The target is a bacterial metalloregulator, a transcription factor of the ArsR/SmtB family: MSKQRAERSPADAALLFAALGDETRLGLLQRLSRGGPASISALAERFRVTRQGVTKHLHVLAAAGVIEGRREGRQHVWALNPTRLAEAGRCLETIARGWDDALSRLKAHLEDT

The starting design is a 123-residue nanobody: QVQLVETGGGLVQAGGSLRLSCVASGGGAKIYTMGWFRQAPGKERDFVAGIVVEDGTAYYQDSVKGRFTISRDNAKNTVYLQMNSLKPEDTAVYYCKALYSEDGDEDQVDTVWGRGTLVTVSS

All structures and binding effects here are computed, and none is measured. Numbering runs sequentially along each chain, not by an antibody scheme.

The binder's CDR3 lies along the target's strands. Leu99 and Val109 pack against target Gly69 and Trp78, while Gln108, Asp110 and Thr111 hydrogen-bond to target His76, the Arg71 backbone and the Gly69 backbone, respectively. Earlier in the loop, Glu106 hydrogen-bonds to target Thr55 and Asp107 forms a salt bridge with target Arg51. Binder Tyr32, Thr33, Phe47 and Tyr59 cover the helical surface from target His59 to Ala64.

## Trial 1

What I51M/V109W/D110T does to predicted binding is weaken it sharply. The variant has no reliable pose. Binder Ile51 only grazes target Ala63, but Val109 sits against target Gly69 and Trp78, where tryptophan may be too bulky. Threonine also removes the charge of binder Asp110 beside target Arg70. The three effects cannot be separated.

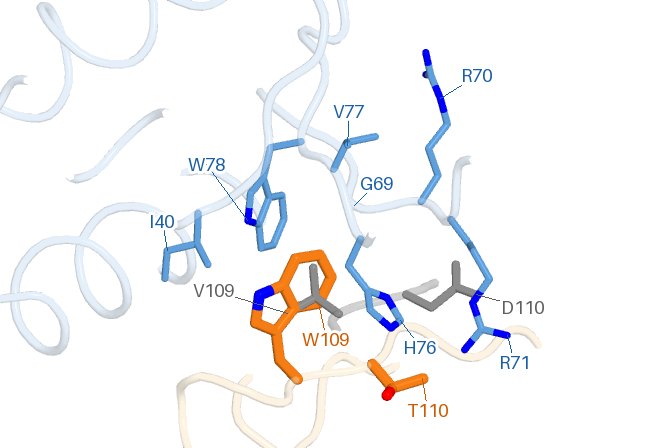
V109W/D110T near target Gly69, Arg70, Arg71 and Trp78, with old side chains gray, new ones orange and target residues blue. Here and below, any dashes link polar atoms that lie close in one sampled model; a bond that most other predictions lack is treated as absent in the text.

## Trial 2

I51Y/K97S/T111L on the target: probable large impairment. No trustworthy complex emerges. Binder Ile51 and Lys97 make only marginal contact beforehand, whereas Thr111 hydrogen-bonds to the backbone of target Gly69. Leucine has no polar side-chain group to offer that strand, which may contribute, as may the loss of lysine's charge near target Glu68.

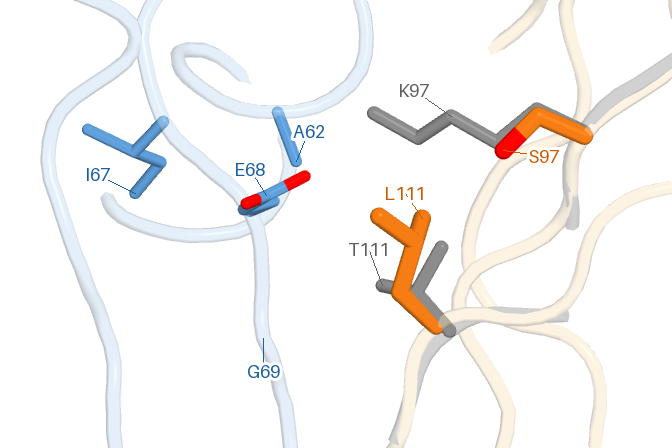
T111L/K97S laid onto the earlier pose, beside target Ala62, Ile67, Glu68 and Gly69.

## Trial 3

Y59R is expected to weaken binding greatly. This single substitution leaves the binder without a dependable pose. Binder Tyr59 rests on target Val60, Ala63 and Ala64, a nonpolar patch with nothing to balance a positive charge, so arginine is probably a chemical mismatch.

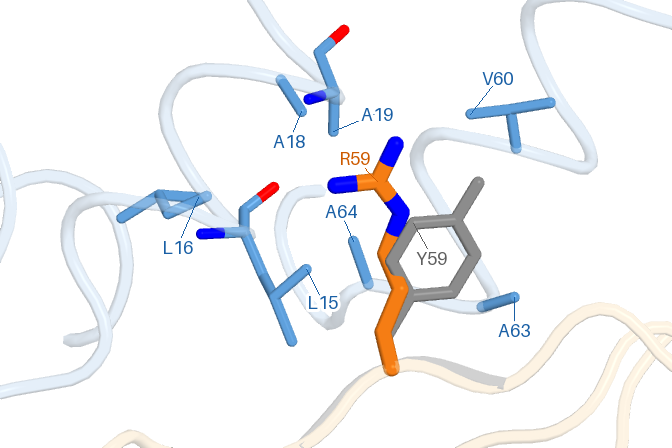
Y59R laid onto the earlier pose, near target Leu15, Val60, Ala63 and Ala64.

## Trial 4

Carrying V109T/D110E, the binder forms a predicted interaction far weaker than that of the best design so far. Both changes look conservative, yet the placement becomes uncertain. Threonine would put a hydroxyl where binder Val109 meets target Trp78, and glutamate reaches farther than the aspartate that bonds to the target's Arg71 backbone. Either could be responsible.

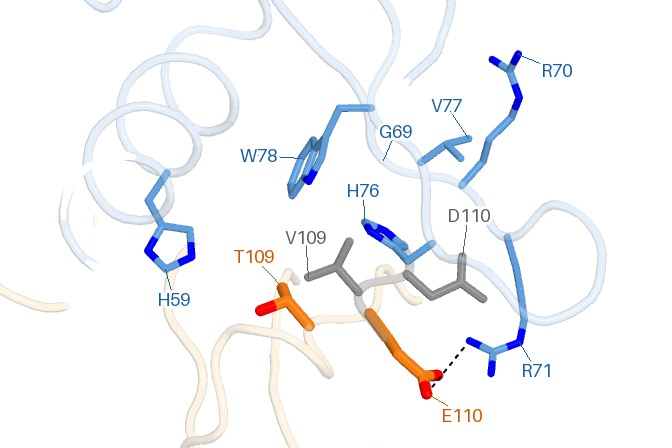
V109T/D110E with target Gly69, Arg70, Arg71, His76 and Trp78.

## Trial 5

Checked in silico, Y32G/G50V/Q108T looks like a major downgrade. There is no credible pose to inspect. The substitutions remove the binder ring that lies on target His59, add bulk near target Ala63, and shorten the side chain that meets target His76. Which matters most is unresolved.

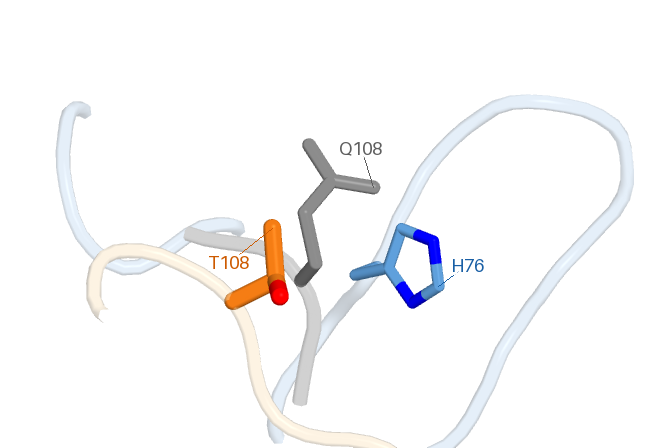
Q108T laid onto the earlier pose, next to target His76.

## Trial 6

For mutant D107E/D110W/T111Y, computed target binding is greatly diminished. The binder finds no settled position. Glutamate keeps the charge that binder Asp107 offers target Arg51, though at a different reach. Two large rings replace the small polar residues that bond to the target backbone at Gly69 and Arg71, and they may crowd that strand.

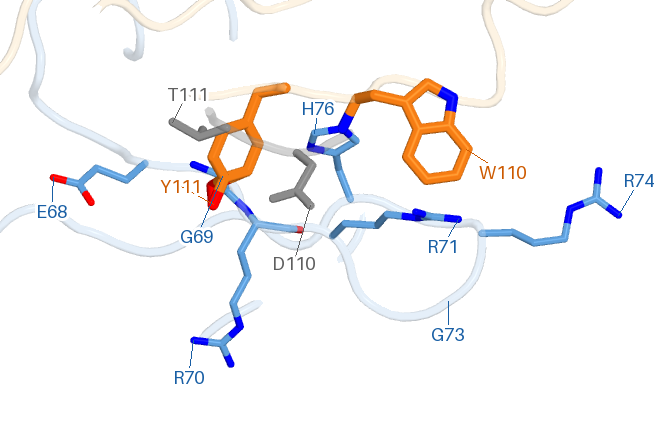
T111Y/D110W among target Glu68, Gly69, Arg70 and Arg71.

## Trial 7

What E106I does to modelled binding is strengthen it. Binder Glu106 hydrogen-bonds to target Thr55; isoleucine gives up that bond and packs against target Ile40 and Arg51. In this setting, nonpolar contact with an isoleucine and probably the hydrocarbon stem of an arginine seems worth more than the polar link. E106I is carried forward.

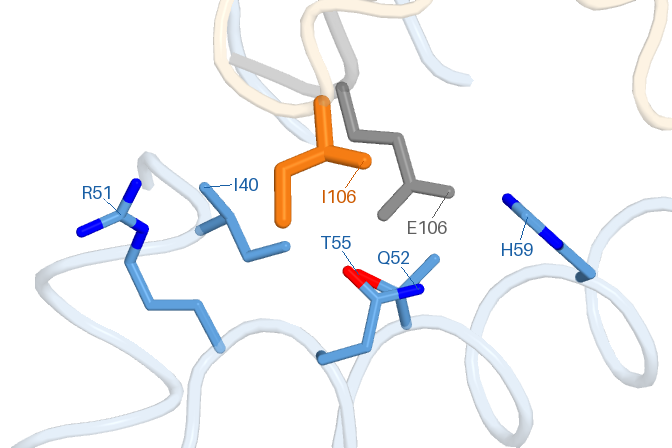
E106I with target Ile40, Arg51, Gln52 and Thr55.

## Trial 8

L99I/Q108L/T111N on the target: probable severe impairment. The complex cannot be placed reliably. Isoleucine changes the shape of the binder side chain against target Gly69 and Trp78, leucine cannot keep glutamine's hydrogen bond to target His76, and asparagine alters the contact with the Gly69 backbone. This trial singles out none of them.

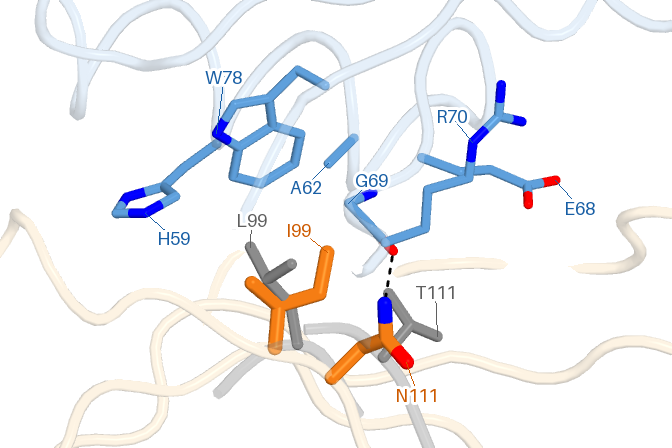
T111N/L99I near target Glu68, Gly69, Arg70 and Trp78.

## Trial 9

Y59V/Q108L/T111N is expected to weaken binding substantially. Again no convincing pose appears. Binder Tyr59 now touches target Leu15, Ala63 and Ala64, and valine would keep its hydrophobic character with less reach. Since Q108L/T111N is shared with trial 8, the loss says little about valine itself.

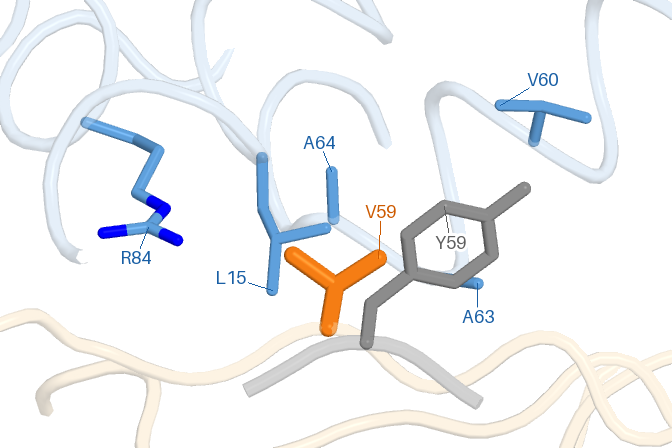
Y59V facing target Leu15, Val60, Ala63 and Ala64.

## Trial 10

Carrying Y32N/L99V/V109Q, the binder is predicted to interact more weakly than the best design so far. Binder Asn32 still touches target His59, but Val99 keeps only target Trp78, losing Gly69. Binder Gln109 trades packing on both for a hydrogen bond to His59.

Elsewhere, binder Ile106, Gln108 and Asp110 lose contacts with target Ile40, His76 and Arg71. Gains that include framework contacts with target Asp12 and Arg84 apparently do not make up for the loosened CDR3.

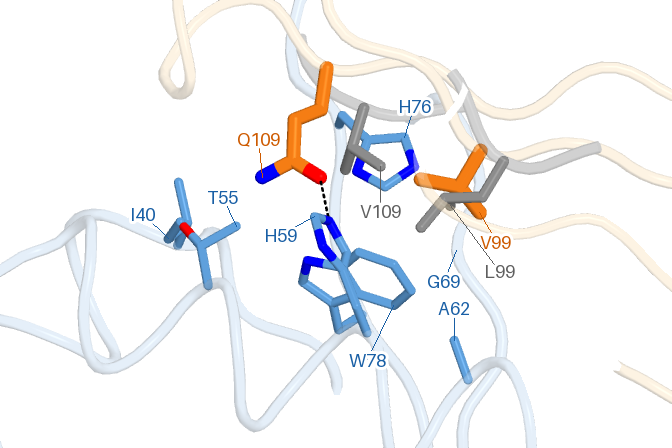
V109Q/L99V with target His59, Gly69, His76 and Trp78.

## Trial 11

Checked in silico, T111N looks like a steep downgrade. Binder Asn111 still hydrogen-bonds to the backbone of target Gly69, but threonine's main-chain pairing with that residue disappears, as does the packing of binder Val109 on it. Binder Lys97 gains a salt bridge to target Glu68. The loop may sit less snugly in this background, though these modest shifts hardly explain so large a drop.

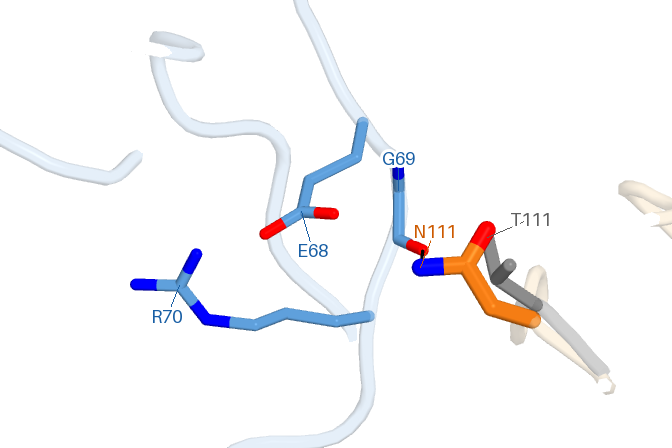
T111N beside target Glu68, Gly69 and Arg70.

## Trial 12

For mutant Q108L/T111N, predicted target binding is sharply diminished. Adding leucine, which cannot hydrogen-bond to target His76 through its side chain, leaves no reliable pose. This pair is therefore enough to account for trials 8 and 9, and L99I and Y59V need not be harmful themselves.

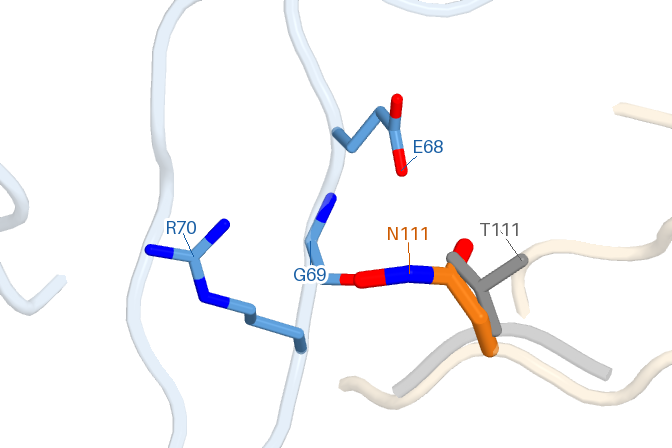
The T111N site of this variant, with target Glu68, Gly69 and Arg70.

## Trial 13

What Y59V/L99H/T111S does to computed binding is strengthen it. Binder His99 keeps leucine's contacts with target Gly69 and Trp78, adds Ala62 and Glu68, and hydrogen-bonds to the Gly69 backbone. A polar ring plausibly suits a site where an aromatic side chain adjoins exposed backbone. Binder Ser111 preserves threonine's hydrogen bonds, while Val59 touches only target Ala64.

Binder Val52 now packs on target His59 and Val60, and binder Lys97 pairs with target Glu68. Binder Thr33 loses target Ala63, and Asp110 its bond to target Arg71. Credit belongs to the set, and all three substitutions are carried forward.

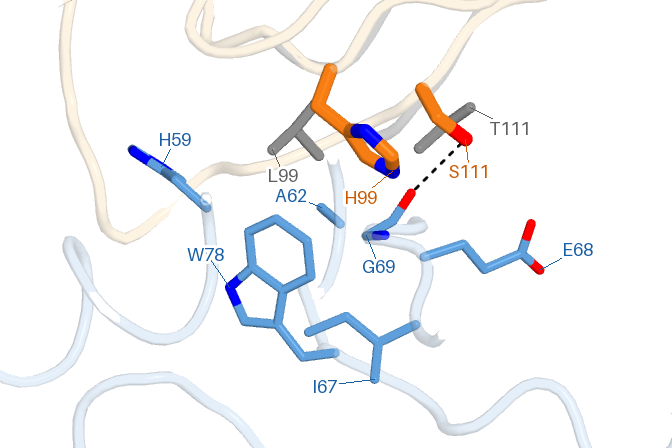
L99H/T111S with target Ala62, Glu68, Gly69 and Trp78.

## Trial 14

V109Y/S111D on the target: probable heavy impairment. The pose is no longer dependable. Tyrosine may overfill the space binder Val109 occupies against target Gly69 and Trp78, and aspartate brings a negative charge near target Glu68. Both explanations are plausible, and neither is tested alone.

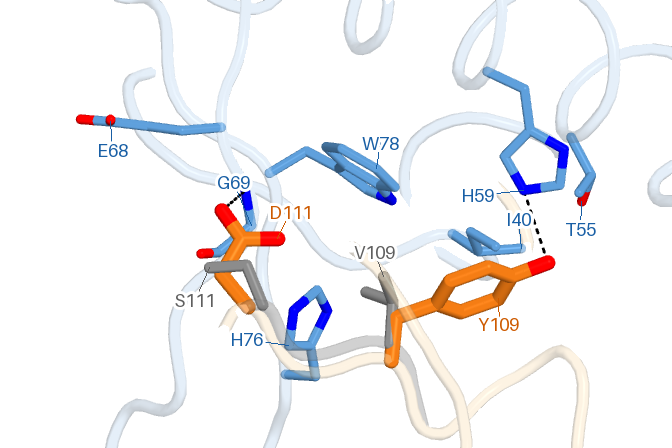
V109Y/S111D near target Glu68, Gly69, His76 and Trp78.

## Trial 15

Y32D/S111N is expected to improve binding. Binder Asp32 stays against target His59, so that contact does not require a ring. Binder Asn111 gives up main-chain pairing with target Gly69, keeps a hydrogen bond to its backbone and adds packing on target Glu68. Binder Asp110 recovers its contacts with target Arg70 and the Arg71 backbone.

Asparagine at 111 scored poorly in trial 11, so its effect seems to depend on the rest of the binder, perhaps on His99 also holding Gly69. Asp32 could equally supply the gain. Both substitutions are carried forward.

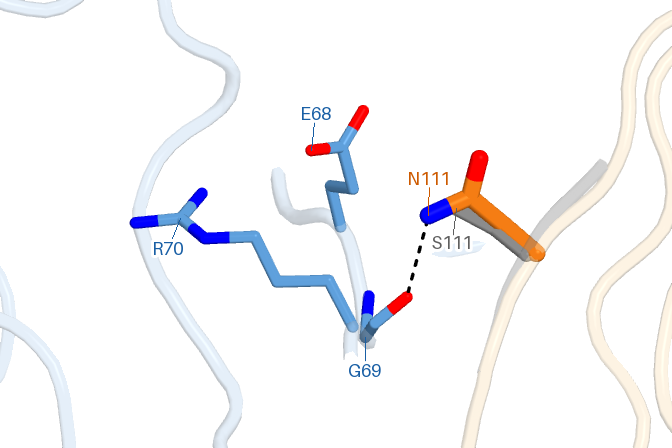
S111N beside target Glu68, Gly69 and Arg70.

## Trial 16

Carrying I106E, the binder forms a predicted interaction that roughly matches that of the best design so far. Binder Ile106 packs on target Ile40, Arg51 and Gln52. The restored glutamate keeps Ile40, regains the hydrogen bond to target Thr55 and forms a salt bridge with Arg51. That bridge, absent from the starting glutamate, may explain why isoleucine's advantage in trial 7 disappears here. Ile106 stays.

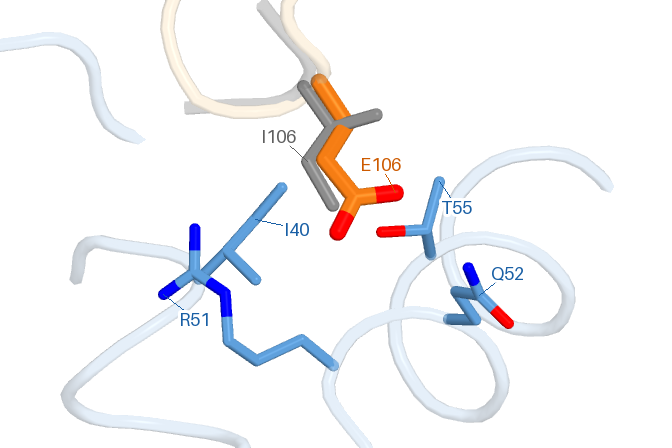
I106E with target Ile40, Arg51, Gln52 and Thr55.

## Trial 17

Checked in silico, Q108H looks like a wash. Binder Gln108 by now packs on target His76 without a hydrogen bond, and histidine does the same. A polar side chain of similar size appears to serve equally well. Gln108 is retained.

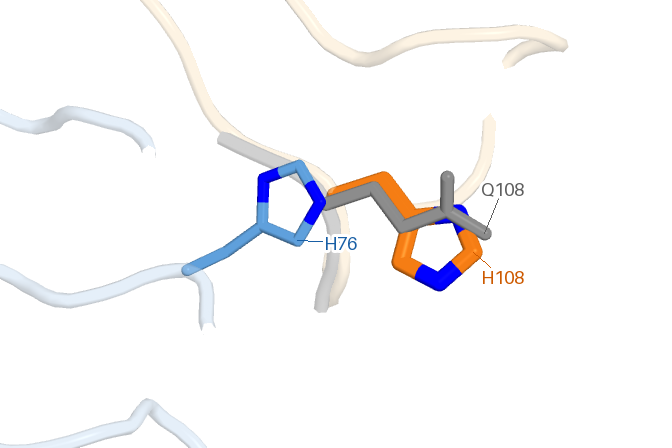
Q108H against target His76.

## Trial 18

For mutant G50F/V109T, modelled target binding is severely diminished. No reliable complex forms. Phenylalanine adds a large ring where binder Gly50 just brushes target Ala63, and threonine adds polarity where binder Val109 packs on target Gly69, His76 and Trp78. Each position has appeared in earlier losses, but always alongside other changes.

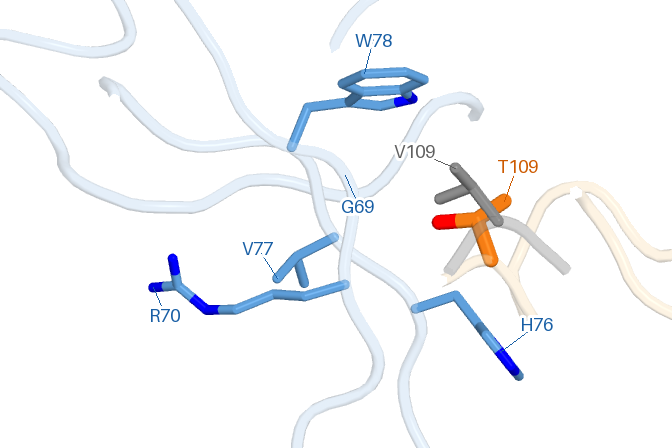
V109T laid onto the earlier pose, near target Gly69, His76 and Trp78.

## The resulting design

The best design overall comes from trial 15 and carries Y32D/Y59V/L99H/E106I/T111N. Its modelled interface is confident, and it is predicted to bind far better than the start.

Its sequence is: QVQLVETGGGLVQAGGSLRLSCVASGGGAKIDTMGWFRQAPGKERDFVAGIVVEDGTAVYQDSVKGRFTISRDNAKNTVYLQMNSLKPEDTAVYYCKAHYSEDGDIDQVDNVWGRGTLVTVSS

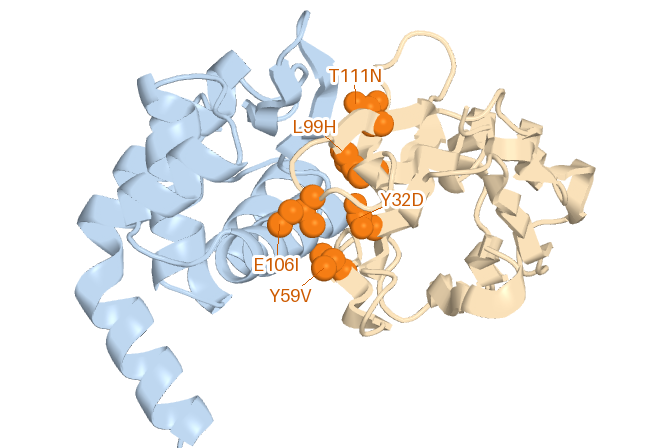
The whole final complex, with the target pale blue, the binder pale orange and side chains that differ from the start as orange spheres.

## What the target wants

The predictions favor a CDR3 fitted closely to the target's strands. Binder His99 and Val109 cover target Gly69 and Trp78, with histidine adding a bond to the backbone. Every variant replacing Val109 fares worse, as does every one replacing Asp110, although none isolates either position. Binder 111 suits a small, neutral hydrogen-bonding residue: threonine, serine or, in some backgrounds, asparagine. Glutamine or histidine serves at binder 108 against target His76, and binder Lys97 complements target Glu68.

On the helices, the favored design pairs binder Asp107 with target Arg51. Binder 106 can use isoleucine for packing, or glutamate when it also reaches that arginine. Binder Phe47, Val52 and Val59 supply nonpolar cover around target Val60, Ala63 and Ala64, while binder 32 touches target His59 as either tyrosine or aspartate.

The clearest thing to avoid is arginine at binder 59. Combined substitutions also argue, less firmly, against bulk at binder 50, large rings at 109 to 111, a polar residue at 109 and leucine at 108. Because the same residue can fare differently as the binder changes, each preference is best rechecked in a new background.